The target site on mRNA interferase poses a problem of mixed chemistry: a binder must cover exposed valine, isoleucine and leucine side chains while accommodating the charges and backbone groups of the surrounding loops. All structures and binding outcomes described here are computed predictions, and none has been measured experimentally.

Target sequence: MRRGEVWVAQLNPNRGSEIGKIRPVLVIQADELTAVGDNPIIVLPITTQIYPSFKRWRISLPARDRLLKDGQIIVDQPRAIDRSRFGEGPLTTLTTDELASVEKSLKAVMGMW

Starting design, a helical minibinder of 85 residues: QDKEQEYENAYKNARTIIKLLRLVIEENGDDAKLKKSGKSYKEILKLAEYVSSEIKKEIKKGRKPPDVDKLYDKIMEIRDFLYDD

The binder's first helix runs across the target's Val8 and Ile22, with polar contacts to Arg66 toward one end and Arg85 toward the other. Its third helix reaches the target's Ile22, Gln49, Leu68 and Lys69. Each candidate is made from the working design, the best so far, and compared with it.

The first candidate is p.Leu23Glu + p.Tyr41Trp, and its predicted binding is much weaker. In the working design, Leu23 of the first helix lies against the target's Arg85, and Tyr41 of the second touches the target's Ile19. Glutamate could in principle pair with arginine, but no reliable binding arrangement emerges, and the effects of the two substitutions cannot be separated.

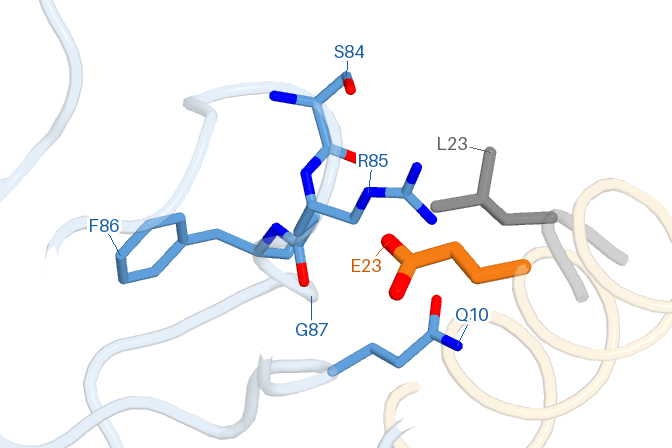
Substitution p.Leu23Glu is overlaid on the earlier pose near target Gln10, Arg85 and Phe86, with the old side chain gray, the new one orange and target residues blue. Throughout, dashed lines are the polar contacts of just the one model drawn; the text goes by what most predictions agree on, which may be fewer bonds.

With p.Glu27Ile, the design is expected to be a far weaker binder. Glu27 forms a salt bridge with the target's Arg85, which isoleucine cannot do. The candidate has no dependable placement, suggesting that this charge pair helps anchor the first helix.

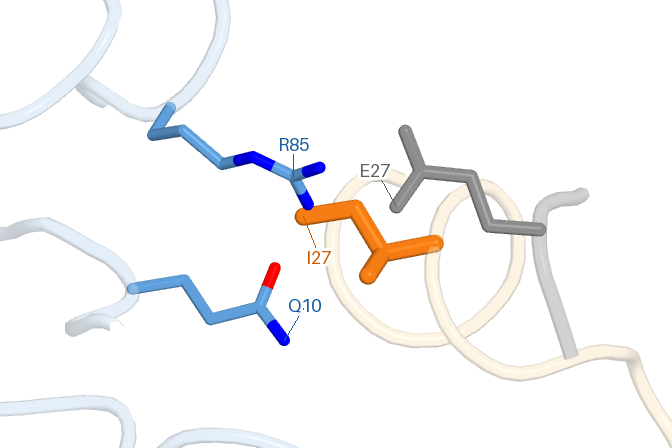
Substitution p.Glu27Ile is overlaid on the earlier pose beside target Gln10 and Arg85.

For p.Lys19Leu, predicted binding is much weaker. The first helix's Lys19 hydrogen-bonds to the backbone of target Phe86 and rests against Gly87. Leucine offers hydrocarbon but no side-chain donor, which may be why the modelled complex becomes uncertain.

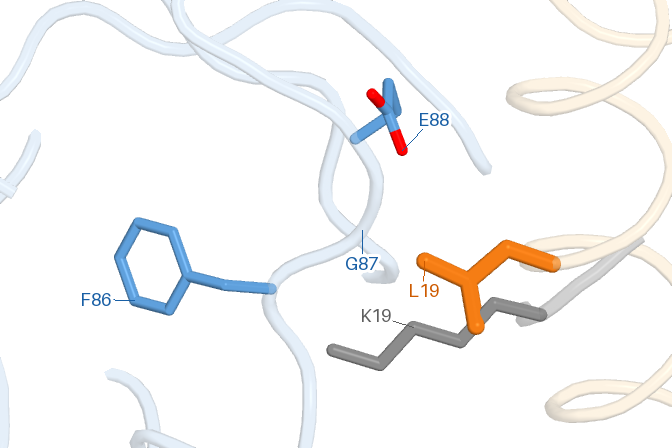
Substitution p.Lys19Leu is shown with target Phe86, Gly87 and Glu88.

The pair p.Glu27Arg + p.Leu82Ala makes predicted binding far weaker. It puts a positive charge opposite the target's Arg85 and shortens a third-helix side chain that covers the target's Ile22. The new contacts cannot be trusted, but a cost for losing the salt bridge would agree with the isoleucine result.

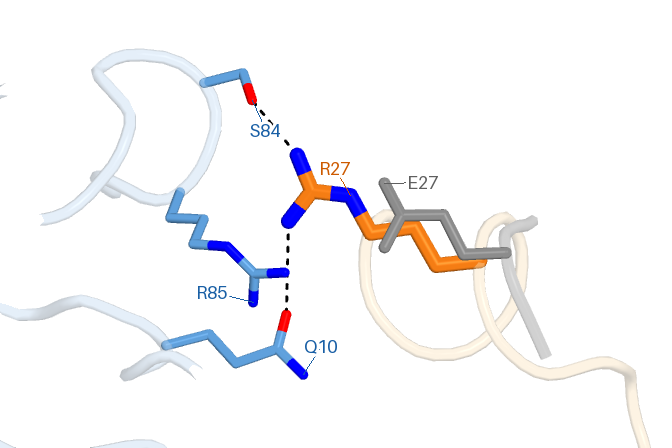
Substitution p.Glu27Arg appears beside target Gln10, Ser84 and Arg85.

Candidate p.Leu20Trp + p.Leu82Lys is expected to be a much weaker binder. Leu20 sits at the centre of the interface, against target Val8, Ala9, Ile22, Phe86 and Gly87. Tryptophan may be too bulky there, while lysine at binder position 82 brings charge to a nonpolar contact. Either could explain the lack of a well-defined complex.

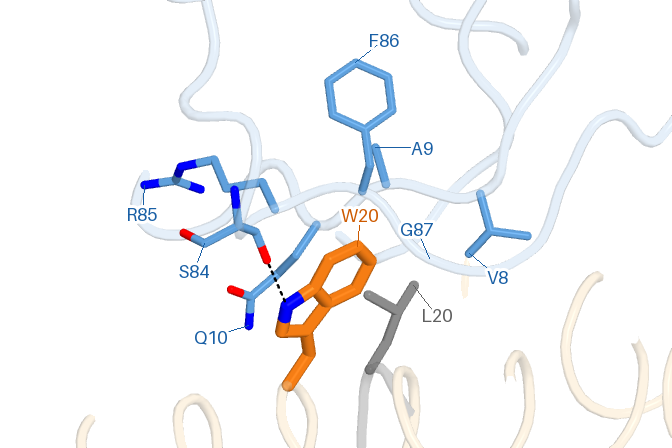
Substitution p.Leu20Trp is shown among target Val8, Ala9, Phe86 and Gly87.

For p.Lys12Leu + p.Leu82Arg, predicted binding is again far weaker. The first helix's Lys12 leans on the target's Arg66 and hydrogen-bonds to it through the binder's backbone. Leucine could retain such a bond, whereas arginine at position 82 again sets a charge beside target Ile22. No credible pose results, and neither substitution can be singled out.

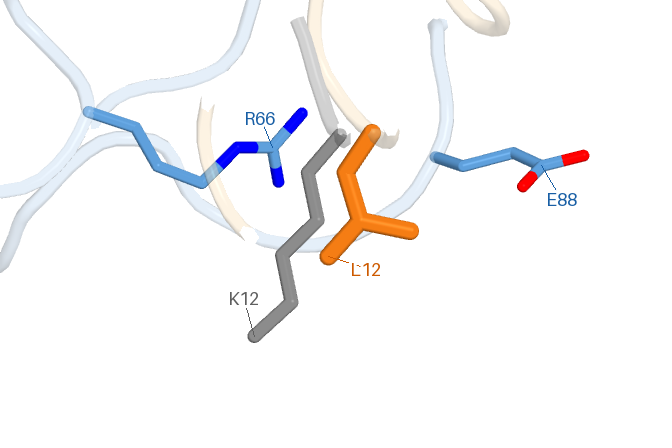
Substitution p.Lys12Leu appears with target Arg66 and Glu88.

Combining p.Leu20Ala + p.Leu23Ile gives much weaker predicted binding. Alanine probably leaves the central nonpolar patch poorly covered, and isoleucine, which branches close to the backbone, changes the shape presented to the target's Arg85. Where this candidate would sit is unresolved.

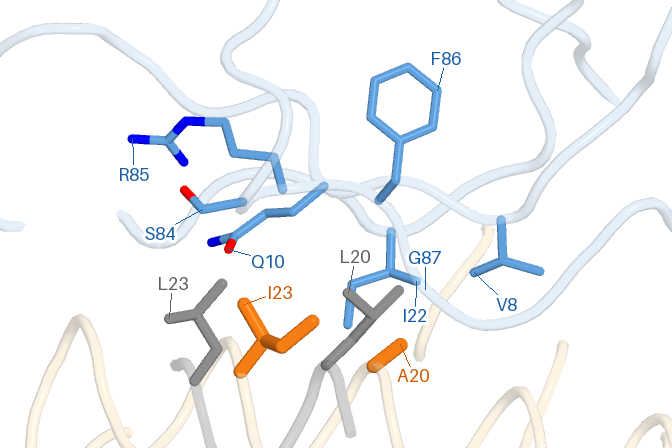
Substitutions p.Leu20Ala + p.Leu23Ile are shown with target Val8, Ile22, Arg85 and Phe86.

Next, p.Thr16Tyr + p.Val24Asn is expected to be a far weaker binder. On the first helix, Thr16 fits against target Val8 and Gly87 and hydrogen-bonds to Arg66 and the Glu88 backbone, while the binder's Val24 meets target Ile19. No convincing complex forms in the prediction, perhaps because tyrosine crowds the first site or asparagine is too polar for the second.

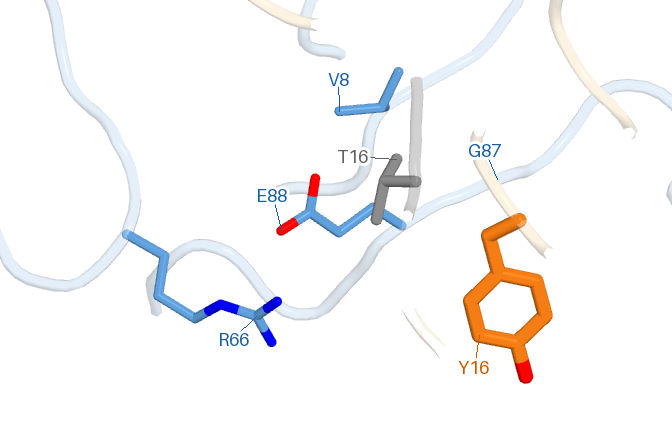
Substitution p.Thr16Tyr is shown among target Val8, Arg66, Gly87 and Glu88.

Candidate p.Lys12Trp + p.Leu20Phe has much weaker predicted binding. Aromatic rings replace both the flexible lysine beside target Arg66 and the leucine over target Val8 and Ile22, leaving the binder's placement uncertain. Either ring may fit poorly, although crowding at position 20 would be consistent with the earlier candidate carrying tryptophan there.

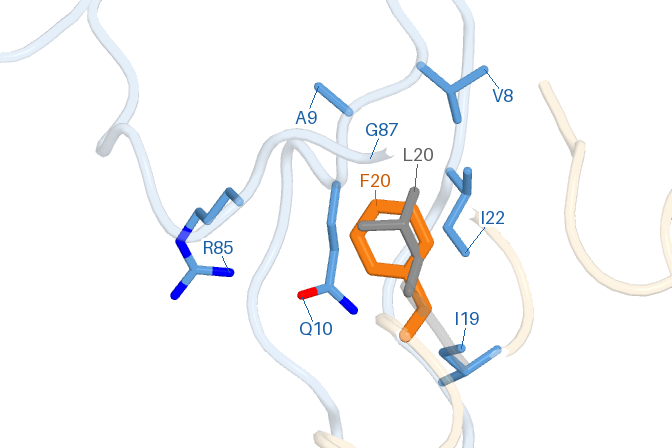
Substitution p.Leu20Phe is shown among target Val8, Ala9, Ile22 and Arg85.

With p.Asn9Ala, predicted binding is stronger. Asn9, early in the first helix, hydrogen-bonds to the backbone of target Asp65 and touches Arg66. Alanine gives up that bond, keeps the Arg66 contact and adds target Leu68. Elsewhere, binder Asp84 gains packing against target Gln49, and binder Lys12 loses its backbone bond to Arg66. A small, helix-favoring nonpolar residue seems to outweigh the lost bonds, and this candidate becomes the working design.

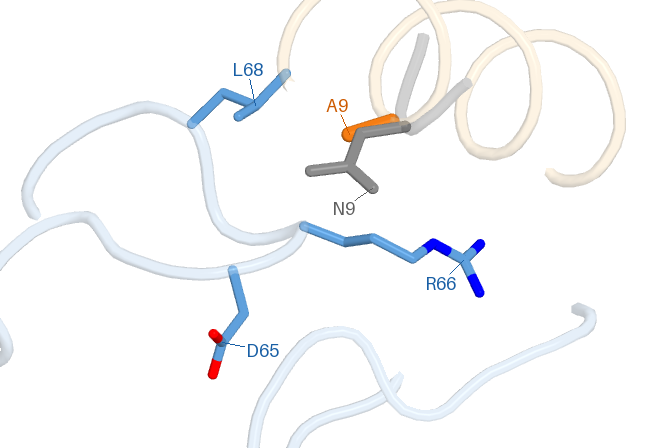
Substitution p.Asn9Ala appears with target Asp65, Arg66 and Leu68.

The pair p.Asn28His + p.Asp84Asn leaves predicted binding about the same. Histidine on the first helix touches target Ile19, as asparagine does. On the third helix, Asn84 retains aspartate's hydrogen bond to target Thr48 and its packing against Gln49, but loses the backbone bond to Gln49. Binder Lys12 regains its bond to target Arg66, while binder Leu20 loses a contact with target Arg85. These exchanges may cancel, and the candidate is not carried forward.

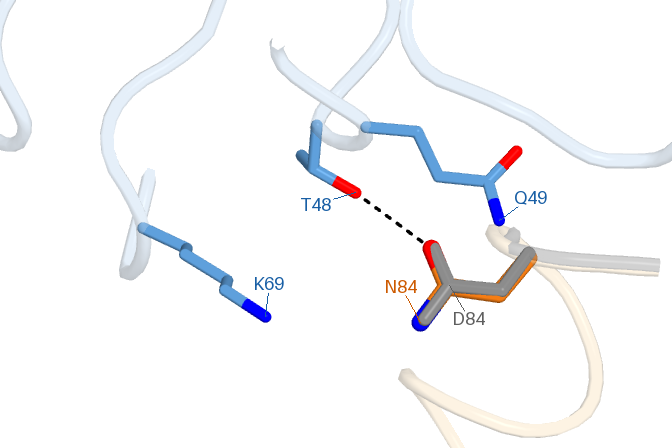
Substitution p.Asp84Asn is shown with target Thr48, Gln49 and Lys69.

With p.Val24Met + p.Lys35Ser, the design is expected to be a far weaker binder. Val24 now lies against target Gln10 and Ile19, and Lys35, in a binder loop, forms a salt bridge with target Glu18. The longer methionine may not fit, and serine cannot keep the charge pair. Either could account for the absence of a reliable pose.

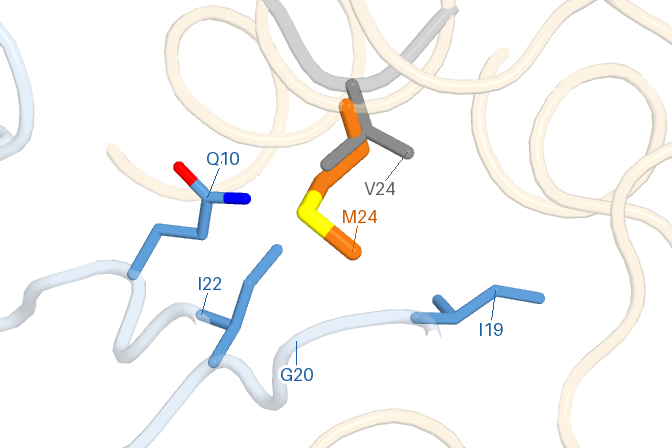
Substitution p.Val24Met appears beside target Gln10, Ile19 and Ile22.

For p.Thr16Asp + p.Asp84Asn, predicted binding is stronger. Asp16 keeps threonine's contacts with target Val8, Gly87 and the Glu88 backbone, and turns the hydrogen bond to Arg66 into a salt bridge, though it also approaches the like charge of Glu88. Asn84 holds on to target Gln49 but loses the bond to Thr48. Binder Arg15 gains a salt bridge to Glu88, binder Lys12 recovers its backbone bond to Arg66, and binder Leu20 parts from Gly87. The new charge pairs are a plausible source of the gain, but neither substitution is tested alone. Both enter the working design.

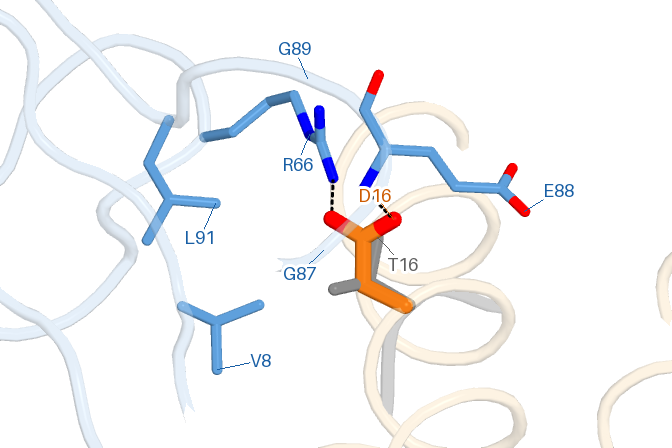
Substitution p.Thr16Asp is shown among target Val8, Arg66, Gly87 and Glu88.

Candidate p.Asp16Thr + p.Asn28Lys is expected to be a much weaker binder. It removes the charge that pairs with target Arg66 and places lysine beside the nonpolar target Ile19, and no trustworthy complex results. Since earlier designs tolerate Thr16, the lysine is suspect, although the two substitutions may act together.

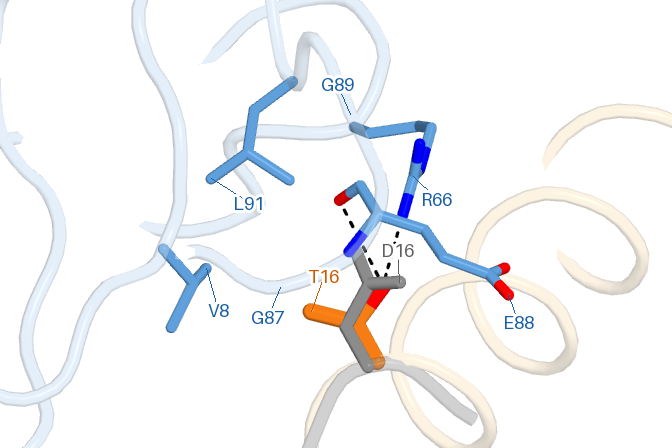
Substitution p.Asp16Thr appears with target Val8, Arg66, Gly87 and Glu88.

Combining p.Leu20Asp + p.Lys36Phe makes predicted binding far weaker. Leu20 covers target Val8, Ala9, Ile22 and Arg85, whereas Lys36, in a binder loop, has no consistent partner on the target. The cost of burying a carboxylate on a largely nonpolar patch is the likelier reason for the ill-defined complex, but an effect of phenylalanine on the loop cannot be excluded.

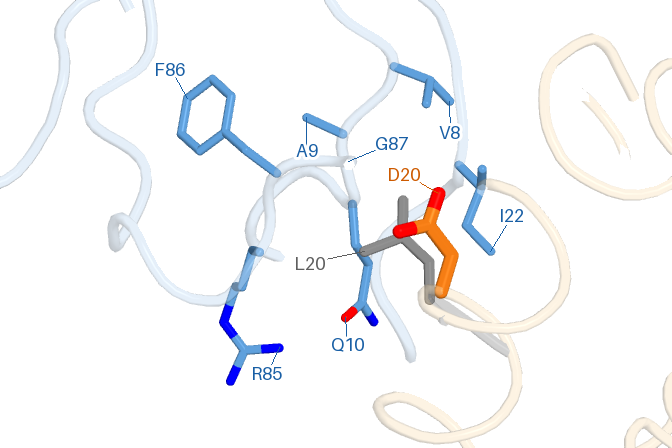
Substitution p.Leu20Asp is overlaid on the earlier pose among target Val8, Ala9, Ile22 and Arg85.

With p.Asn28His + p.Arg79Asn, the design is expected to be a stronger binder. His28 preserves the contact with target Ile19. Arg79, on the third helix, presses a positive charge against target Lys69, while the shorter, neutral asparagine only grazes Lys69 and Leu68. Binder Asn84 also loses its packing against target Gln49. Relief of repulsion is a reasonable explanation, though histidine may contribute, and both substitutions are kept.

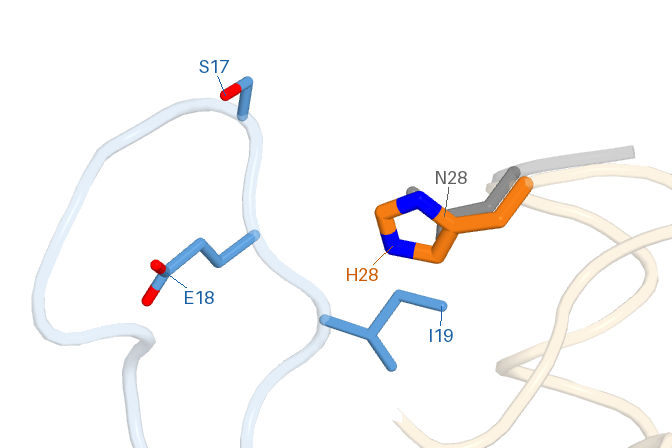
Substitution p.Asn28His is shown beside target Ser17, Glu18 and Ile19.

The best design overall carries p.Asn9Ala + p.Thr16Asp + p.Asn28His + p.Arg79Asn + p.Asp84Asn. Its interface is confidently modelled, and its predicted binding is far stronger than that of the starting design.

Final design: QDKEQEYEAAYKNARDIIKLLRLVIEEHGDDAKLKKSGKSYKEILKLAEYVSSEIKKEIKKGRKPPDVDKLYDKIMEINDFLYND

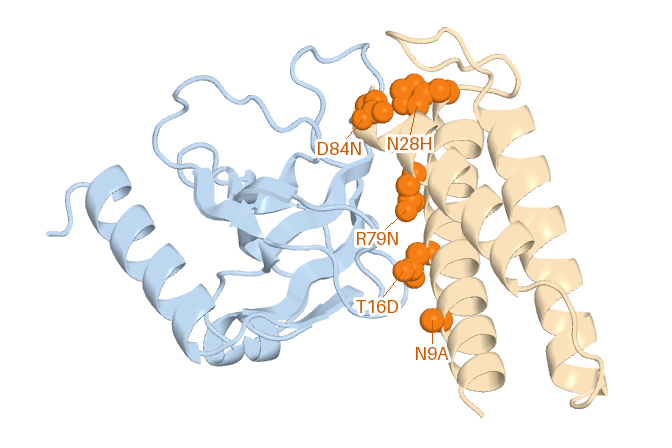
The whole final complex shows the target in pale blue and the binder in pale orange, with side chains that differ from the start as orange spheres.

The predictions favor a binder with a closely fitted nonpolar centre: leucine at position 20 over target Val8, Ala9 and Ile22, valine at 24 against Ile19, and leucine at 82 against Ile22. These preferences rest on paired substitutions, and binder Tyr83, which spans target Val8 and Ile22 through Pro24, is never varied.

Around that centre, single substitutions support glutamate at binder position 27 facing target Arg85, lysine at 19 donating to the Phe86 backbone, and alanine at 9 beside Arg66. Paired substitutions point less firmly to aspartate at 16 for Arg66, lysine at 35 for Glu18, and a short neutral residue at 79 near Lys69. The predictions argue against stripping away the partners of Arg85 and the Phe86 backbone, adding aromatic bulk at binder positions 16 or 20, and shrinking or charging the leucines at 20 and 82.